# Designing a Minibinder for the Bacterial Pathogenicity Locus Protein: Worked Problems

The target is the Pathogenicity locus protein from Bacteria, shown here as a sequence that may be only one domain of it.

Target sequence: MKTPKLDLEDSEKYLLKKAGITLPEITSYAPDELCIILKTTEQRAREINALVNFQNIPSIGPKFARDLIALGYYSLNQLKDKNGAELFDAHQQFIGTKTDPCVEDQFRLVVYYANNPGSNKQWWDFTSERKAYRGGSS

The site is a mixed surface. Helices supply bases such as R44, K63, R66, R130 and K131, acids such as E47 and D67, and a greasy patch around W123 and W124. Loops add K2, K5, D7, E9, the stretch S59 to G61, and T97 to D100.

The binder is an 88-residue minibinder, and its starting version is the first "current lead".

Starting binder sequence: DDDEDFTEESRRRRRREDAATRPLILRALDGEILSAEDYKRIIRYGRDYFDPSASRADQRAMIERYAEEFGPKNRRLILQEVDAVLAQ

Backbone model:
Amino acid sequence: MKTPKLDLEDSEKYLLKKAGITLPEITSYAPDELCIILKTTEQRAREINALVNFQNIPSIGPKFARDLIALGYYSLNQLKDKNGAELFDAHQQFIGTKTDPCVEDQFRLVVYYANNPGSNKQWWDFTSERKAYRGGSS
Amino acid sequence: DDDEDFTEESRRRRRREDAATRPLILRALDGEILSAEDYKRIIRYGRDYFDPSASRADQRAMIERYAEEFGPKNRRLILQEVDAVLAQ
């Protein structure tokens, strides 16, 4: 089981330790439960829950998980009907600049994973699909 | 509360560093040759997208795949710095 990178405050770390909750175990708690345990806002609890769940996806790190949250995605269920290329386009529009194309591979991976839970595919398994879609030069 | 301000300061610093690194990535993708320190920034940026909890060997493999998006000269220059970054 992966150990997620969450950028927890010291108070949050203390409260998790006091409750006997390890970082991977955070996925077992709903956001409203986390809000109580961590004595934090509903928004912060939603973010922590989403960070843990997205980082359980193979080859997905904390920076991409934060990009999903910035676009308003907090769960895999929200991603099931989405298109990875369209999500990448929305991401670039949101940040106001082009960014590296491997980020699209990660959007494609998380959509796939939402529809195929437990998959072992990695983001680089989607590179060929992206290059075919974009004409191989973007 | 100092804890809230400290956490928000860390988030602002990360956002600034990301915003500074993205143009370096785009310039390298366009074929521009960068400094060794700039390549280290690109590697650190990519590491955080991928799985930073993976073994050093797996992180290196992920950075190698990331580097494949760059032209052959920039790919080689990135890979010259990867072990130094991952040793930190």
């Amino acid at each position: 089981m992966k150990t997620p990178k969450l950028d927890l405050e010291d108070s949050e770390k203390y409260l998790l330790k006091k409750a006997g909750i390890t970082l991977p175990e955070i996925t077992s708690y709903a956001p409203d439960e986390l809000c109580i345990i961590l004595k934090t806002t509903e928004q912060r609890a939603r973010e922590i829950n989403a960070l843990v769940n997205f980082q359980n996806i193979p080859s997905i790190g904390p920076k991409f998980a934060r990009d999903l949250i910035a676009l308003g995605y907090y769960s895999l269920n929200q991603l099931k009907d989405k298109n990875g290329a369209e999500l990448f386009d929305a991401h670039q529009q949101f940040i106001g600049t082009k960014t590296d194309p491997c980020v699209e591979d990660q959007f494609r991976l998380v959509v796939y994973y939402a529809n195929n839970p437990g998959s072992n595919k990695q983001w680089w398994d989607f590179t060929s699909e992206r290059k075919a879609y974009r004409g191989g030069s973007s | 509360d100092d804890d809230e301000d400290f956490t928000e300061e860390s988030r602002r610093r990360r956002r600034r560093e990301d915003a500074a690194t993205r143009p370096l990535i785009l310039r390298a993708l366009d074929g521009e040759i960068l400094s060794a320190e700039d390549y280290k920034r690109i590697i650190r940026y990519g590491r955080d997208y991928f799985d930073p909890s993976a073994s050093r060997a797996d992180q290196r493999a992920m950075i190698e795949r990331y580097a494949e998006e760059f032209g052959p000269k920039n790919r080689r220059l990135i890979l010259q710095e990867v072990d130094a970054v991952l040793a930190q």

Structures and outcomes alike are computed, not measured: each change in binding reflects how a structure prediction model rates that variant's interface. Whether any of these designs binds in reality is unknown. Each candidate is compared with the current lead, which changes only when a candidate is predicted to do better.

## 1. Candidate M62K

Problem: M62 sits on the binder's helix 3. Is binding to the target preserved in the M62K variant?

Solution: No, it's predicted to be greatly reduced, so the current lead keeps M62. In the lead, M62 packs against the target's S59 and W124. K62 still lies against W124 but loses S59. A likely reason is that lysine puts a charge where a greasy side chain had been resting on a tryptophan.

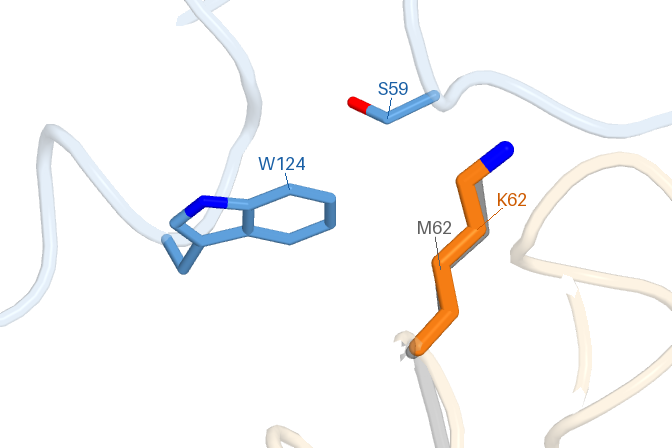
Close-up of M62K, with the old side chain in gray, the new one in orange and the target's S59 and W124 in blue. The close-ups each come from a single predicted structure, whose polar contacts are dashed; the text follows the consensus of the predictions, so the two can differ.

## 2. Candidate M62Y

Problem: The same helix 3 position can take an aromatic ring instead. How does M62Y change affinity for the target?

Solution: It probably lowers it, by a clear margin, and the edit is dropped. Y62 actually gains contacts, packing on both W123 and W124 and hydrogen bonding to W123. Yet S59 is lost again, as with lysine, and the binder's F50 no longer packs on W123. Perhaps the bulkier ring crowds its neighbors; extra contacts at one residue need not help the whole.

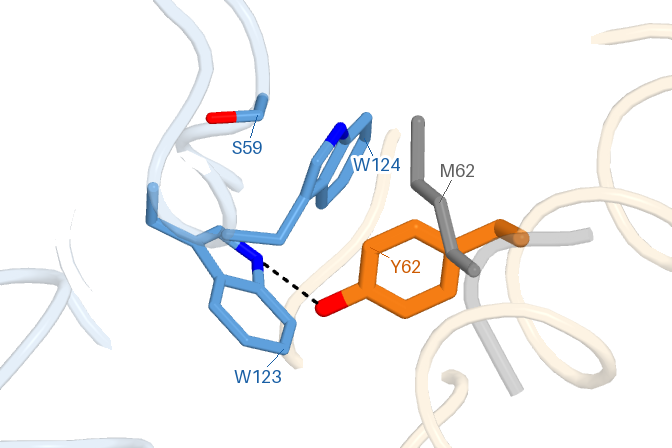
Close-up of M62Y, with the target's S59, W123 and W124.

## 3. Candidate I25V

Problem: I25 is on helix 1. Does trimming it slightly, as I25V, disrupt the binder's association with the target?

Solution: No, association is predicted to be essentially unaffected, and the current lead stays as it is. Both I25 and V25 pack on the target's D100. Around them, R22 gains a hydrogen bond to T99 and Y66 one to D100, while L29 lets go of D100. Valine is only a little smaller than isoleucine and equally greasy, which probably explains the small effect.

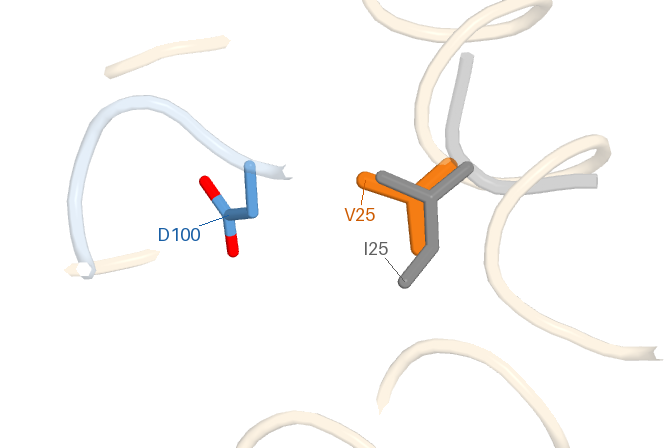
Close-up of I25V, with the target's D100.

## 4. Candidate E4R

Problem: E4 lies near the start of helix 1. If we introduced E4R, reversing its charge, should we expect the binder to improve?

Solution: No, expect no meaningful change in predicted binding; the edit isn't carried forward. E4 makes only a marginal contact with the target's E9, and R4 makes no lasting one. The binder's T7 also stops packing on E9. The likely lesson is that a residue with little contact has little to lose, even when its charge flips.

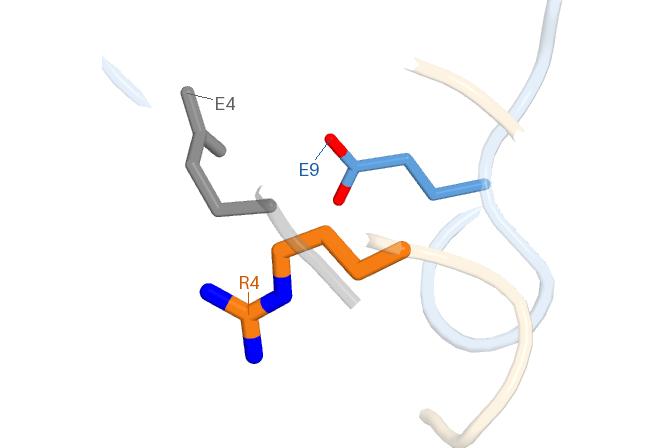
Close-up of E4R, the old binder laid onto the new pose, with the target's E9.

## 5. Candidate I25T, D48N, F50L

Problem: Three edits arrive together: I25T on helix 1, and D48N and F50L on helix 2. Would the set likely compromise the hold of the binder on the target?

Solution: Yes, likely compromising it badly, according to the prediction, so none of the three is kept. T25 still packs on D100, and N48 keeps both its packing on K63 and the backbone-to-backbone hydrogen bond there. F50 changes most: phenylalanine packs on Q106 and W123, whereas L50 only grazes G61 and P62. Elsewhere, T7 loses E9, Y49 loses its packing on D67, and R65 loses W123. F50L is the natural suspect, but this set can't isolate it.

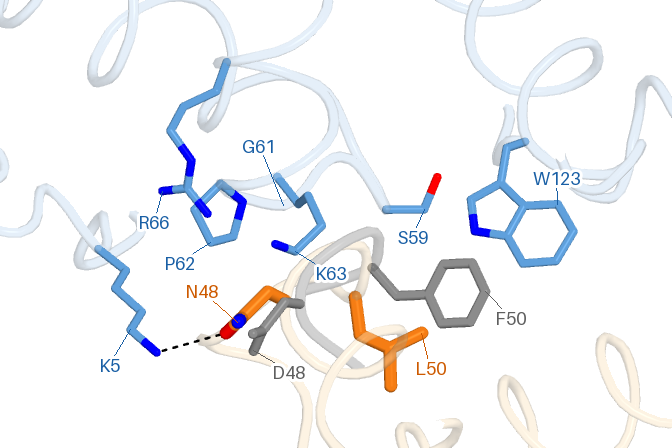
Close-up of D48N and F50L, with target residues including G61, P62, K63 and W123.

## 6. Candidate D18P

Problem: D18 is on helix 1. Could you say whether the D18P substitution tends to improve or spoil binding to the target?

Solution: It tends to spoil it, with a clear predicted decline, and D18 stays in the lead. The aspartate forms a salt bridge with the target's K63; P18 merely packs against that lysine. Proline carries no charge to pair with K63, which probably accounts for some of the loss. D48 also gives up its backbone hydrogen bond with K63, though F50 gains one with I60.

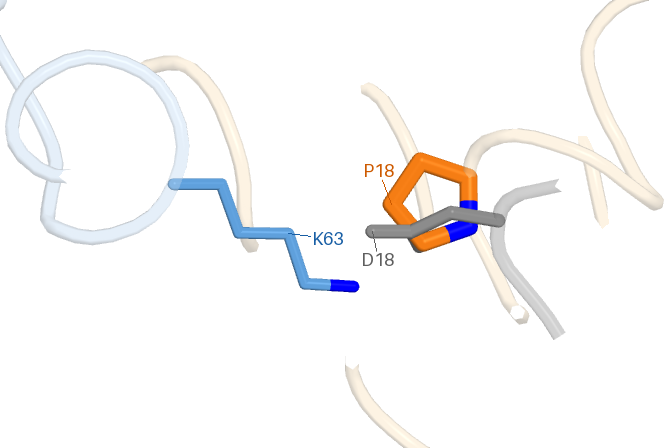
Close-up of D18P, with the target's K63.

## 7. Candidate R11V

Problem: R11 is another helix 1 residue. Is binding to the target preserved in the R11V variant?

Solution: Yes, essentially preserved in the prediction, but with no gain to carry forward. R11 sits near the target's R44, a pairing of like charges. V11 removes that repulsion but makes no steady contact of its own. Nearby, F6 begins to pack on D7 and R44 while T7 leaves E9. Relief from one mild clash may simply be too small to matter here.

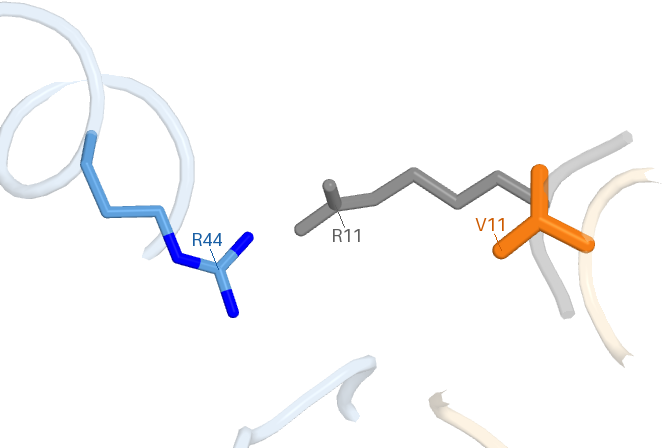
Close-up of R11V, with the target's R44.

## 8. Candidate Y49K

Problem: Y49 sits on helix 2. How does Y49K change affinity for the target?

Solution: It probably raises it, by a clear margin, so K49 joins the current lead. Y49 packs on K63, F64, D67, V103 and Q106 and hydrogen bonds to D67. K49 keeps K63, F64 and V103, replaces the D67 hydrogen bond with a salt bridge, and bonds to Q106 through its own backbone. The likely benefit is a positive charge facing an acid. F50 and Y66 also gain hydrogen bonds, to I60 and D100.

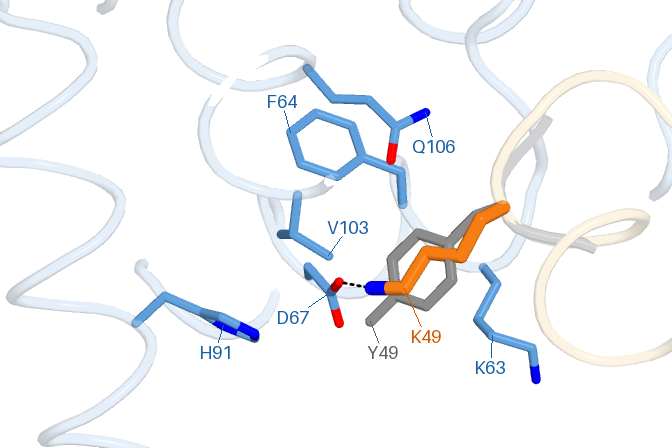
Close-up of Y49K, with target residues including K63, F64, D67, V103 and Q106.

## 9. Candidate D5Y, R11E, K49R

Problem: Now D5Y and R11E on helix 1 are combined with K49R on helix 2. Does this set disrupt the binder's association with the target?

Solution: Yes, association is predicted to be disrupted, plainly though not drastically, and the current lead keeps D5, R11 and K49. Position 5 makes no steady contact either way. R11 had been hydrogen bonding to the backbone of D7; E11 instead forms a salt bridge with R66 but sits near E47, a like charge. R49 keeps the salt bridge with D67 and adds contacts to Q106, but loses F64. The contacts don't settle which edit is responsible.

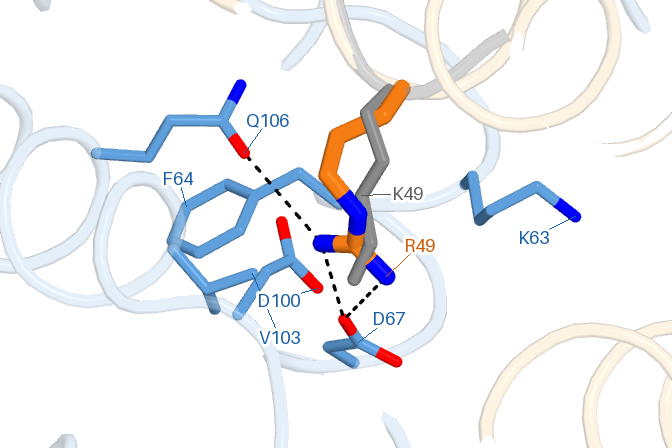
Close-up of K49R, with target residues including K63, F64, D67, V103 and Q106.

## 10. Candidate F50L

Problem: F50L returns, this time alone, on helix 2. If we introduced it, should we expect the binder to improve?

Solution: No, expect a steep predicted decline; F50 remains. In the lead, F50 packs on Q106 and W123 and shares backbone hydrogen bonds with I60 and G61. L50 has only fleeting contact with S59, G61, P62 and W123. K49 also loses its salt bridge with D67. Leucine is greasy too, so the likely shortfall is its smaller, non-aromatic side chain. This single edit strengthens the suspicion raised by candidate 5.

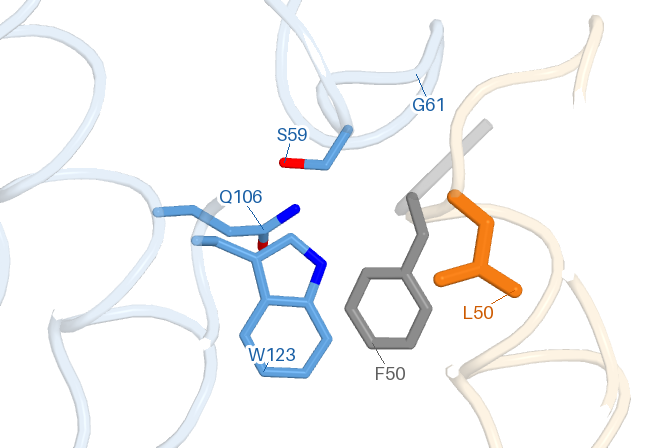
Close-up of F50L, with the target's S59, G61, Q106 and W123.

## 11. Candidate L29F, F50H, R65Q

Problem: L29F on helix 1, F50H on helix 2 and R65Q on helix 3 come as a set. Would they likely compromise the hold of the binder on the target?

Solution: Yes, likely compromising it severely, by prediction, and the lead is unchanged. F29 keeps D100 and adds P101, while Q65 still packs on W123 and W124. H50 stays against W123 and hydrogen bonds to it, but loses Q106 and the backbone bond with I60. Histidine is more polar than phenylalanine, which may hurt here, though the set doesn't prove that F50H is to blame.

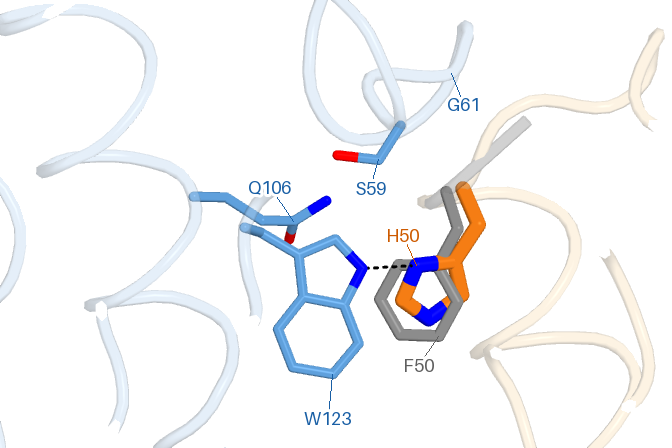
Close-up of F50H, with the target's S59, G61, Q106 and W123.

## 12. Candidate D3P, G46K, L86I

Problem: D3P is on helix 1, G46K on helix 2 and L86I on helix 4. Does this combined substitution tend to improve or spoil binding to the target?

Solution: It tends to improve it, with a clear predicted gain, and all three edits join the current lead. K46 forms a salt bridge with the target's D100, where G46 had no steady contact. D3 barely reached K13 and P3 reaches nothing; position 86 is away from the target in both versions. The new pairing of opposite charges is a plausible source of the gain, but no variant tests G46K by itself.

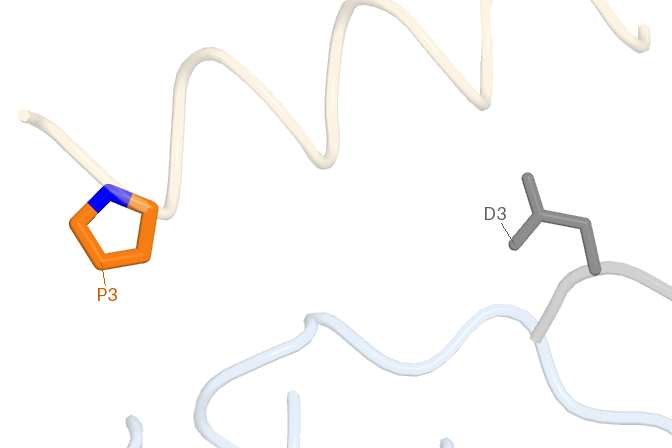
Close-up of D3P, the old binder laid onto the new pose, with no target residue close enough to be drawn.

## 13. Candidate F6N

Problem: F6 is near the start of helix 1. Is binding to the target preserved in the F6N variant?

Solution: Yes, essentially preserved in the prediction, so there is no reason to replace the lead. F6 packs on the target's E9; N6 shifts to D7. Phenylalanine has no charge or polar group to offer an acid, so swapping it for a small polar residue probably costs little.

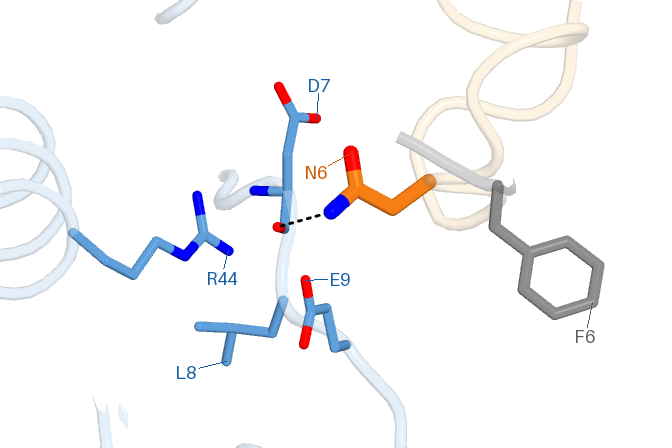
Close-up of F6N, the old binder laid onto the new pose, with the target's D7, L8, E9 and R44.

## 14. Candidate D5G, F6N, A61Q

Problem: F6N is now joined by D5G, also on helix 1, and A61Q on helix 3. How does the set change affinity for the target?

Solution: It probably leaves it unchanged, and the lead stands. Position 5 has no steady contact before or after. N6 only brushes E9, which F6 had packed against. Q61 newly packs on W124, where A61 touched nothing steadily. That added contact brings no visible predicted benefit, though any small effects could be cancelling out.

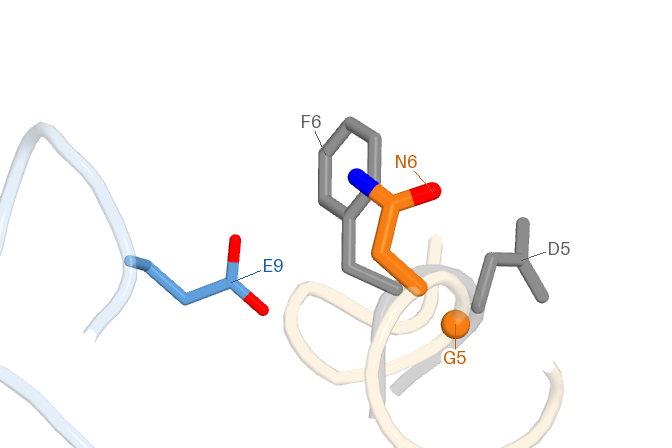
Close-up of F6N and D5G, with the target's E9.

## 15. Candidate D1N

Problem: D1 is in the loop at the binder's very start. Does D1N disrupt the binder's association with the target?

Solution: No, association is predicted to be unaffected, and D1 is retained. Neither D1 nor N1 makes steady contact with the target. Removing a charge this far from the partner probably has little to act on.

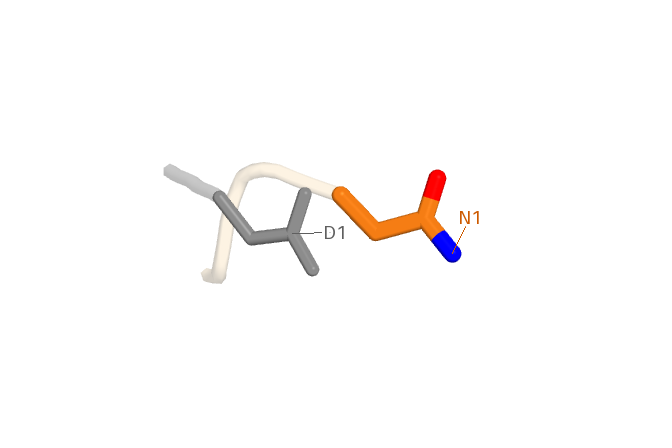
Close-up of D1N, with no target residue close enough to be drawn.

## 16. Candidate D1N, F6N, A61Q

Problem: D1N in the opening loop, F6N on helix 1 and A61Q on helix 3 are now combined. If we introduced all three, should we expect the binder to improve?

Solution: No, expect no meaningful change in the prediction, and nothing is carried forward. Position 1 stays clear of the target, N6 trades E9 for D7, and Q61 packs on W124. R14 stops packing on R66. As before, the contact gained by Q61 doesn't translate into a predicted advantage for the set.

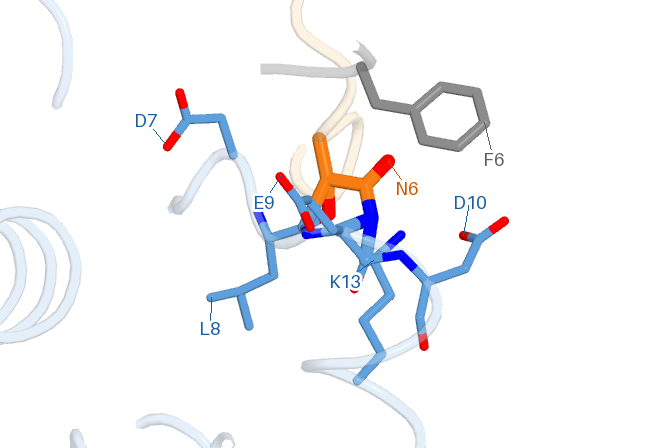
Close-up of F6N, the old binder laid onto the new pose, with target residues including D7, L8 and E9.

## 17. Candidate D5G

Problem: D5G, on helix 1, is taken by itself. Would it likely compromise the hold of the binder on the target?

Solution: Unlikely; the predicted hold probably stays the same, and the lead keeps D5. Neither D5 nor G5 makes steady contact with the target, so there is no direct interaction to lose.

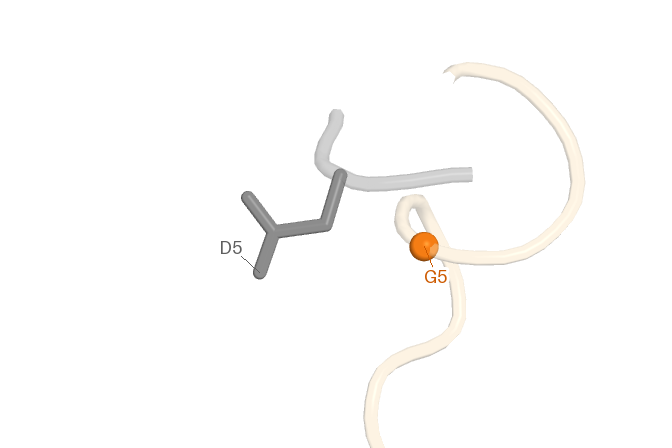
Close-up of D5G, with no target residue close enough to be drawn.

## Where the design ends up

The best design overall is the lead set by candidate 12. It carries Y49K, D3P, G46K and L86I, and is predicted to bind better than the starting binder.

Final binder sequence: DDPEDFTEESRRRRRREDAATRPLILRALDGEILSAEDYKRIIRYKRDKFDPSASRADQRAMIERYAEEFGPKNRRLILQEVDAVIAQ

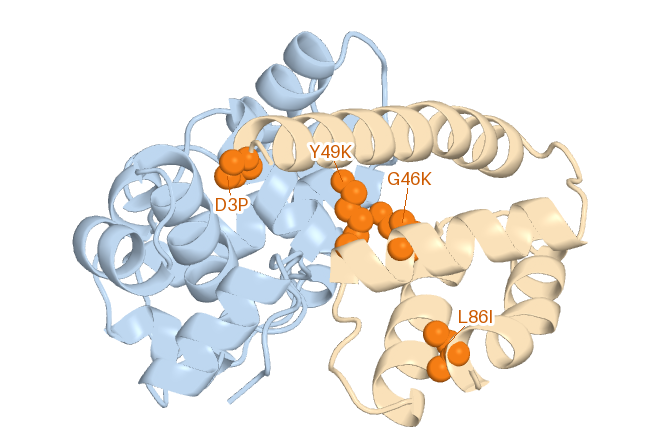
The whole final complex, with the target in pale blue, the binder in pale orange and the side chains that differ from the start as orange spheres.

## What does this target want from a binder?

The predictions favor a large aromatic at position 50, reaching W123 and Q106. Leucine alone costs a great deal there, and histidine appears only in a set that fares just as badly. Position 62 favors methionine against S59 and W124: both lysine and tyrosine do worse, so neither charge nor a bulky ring looks welcome.

Charge matching matters too. Position 49 favors lysine over tyrosine, facing D67; arginine there is untested alone, and the set containing it declines. Position 18 favors an acid opposite K63, with proline a poor substitute. A lysine at position 46, facing D100, is promising but was only tried alongside two other edits. The salt bridges from E69 to R130 and K131, and from R14 to D7, persist in the final model, but no edit tests them.

The start of helix 1 is more forgiving. Single edits at positions 1, 4, 5, 6 and 11 leave the prediction about where it was, as does valine at 25. This tolerance has limits, since the set including D5Y and R11E does worse.

What the predictions advise against is shrinking the aromatic at 50, replacing M62, or removing the acid at 18. They also caution against counting contacts: Y62 and Q61 both gain some, and neither variant is predicted to bind better.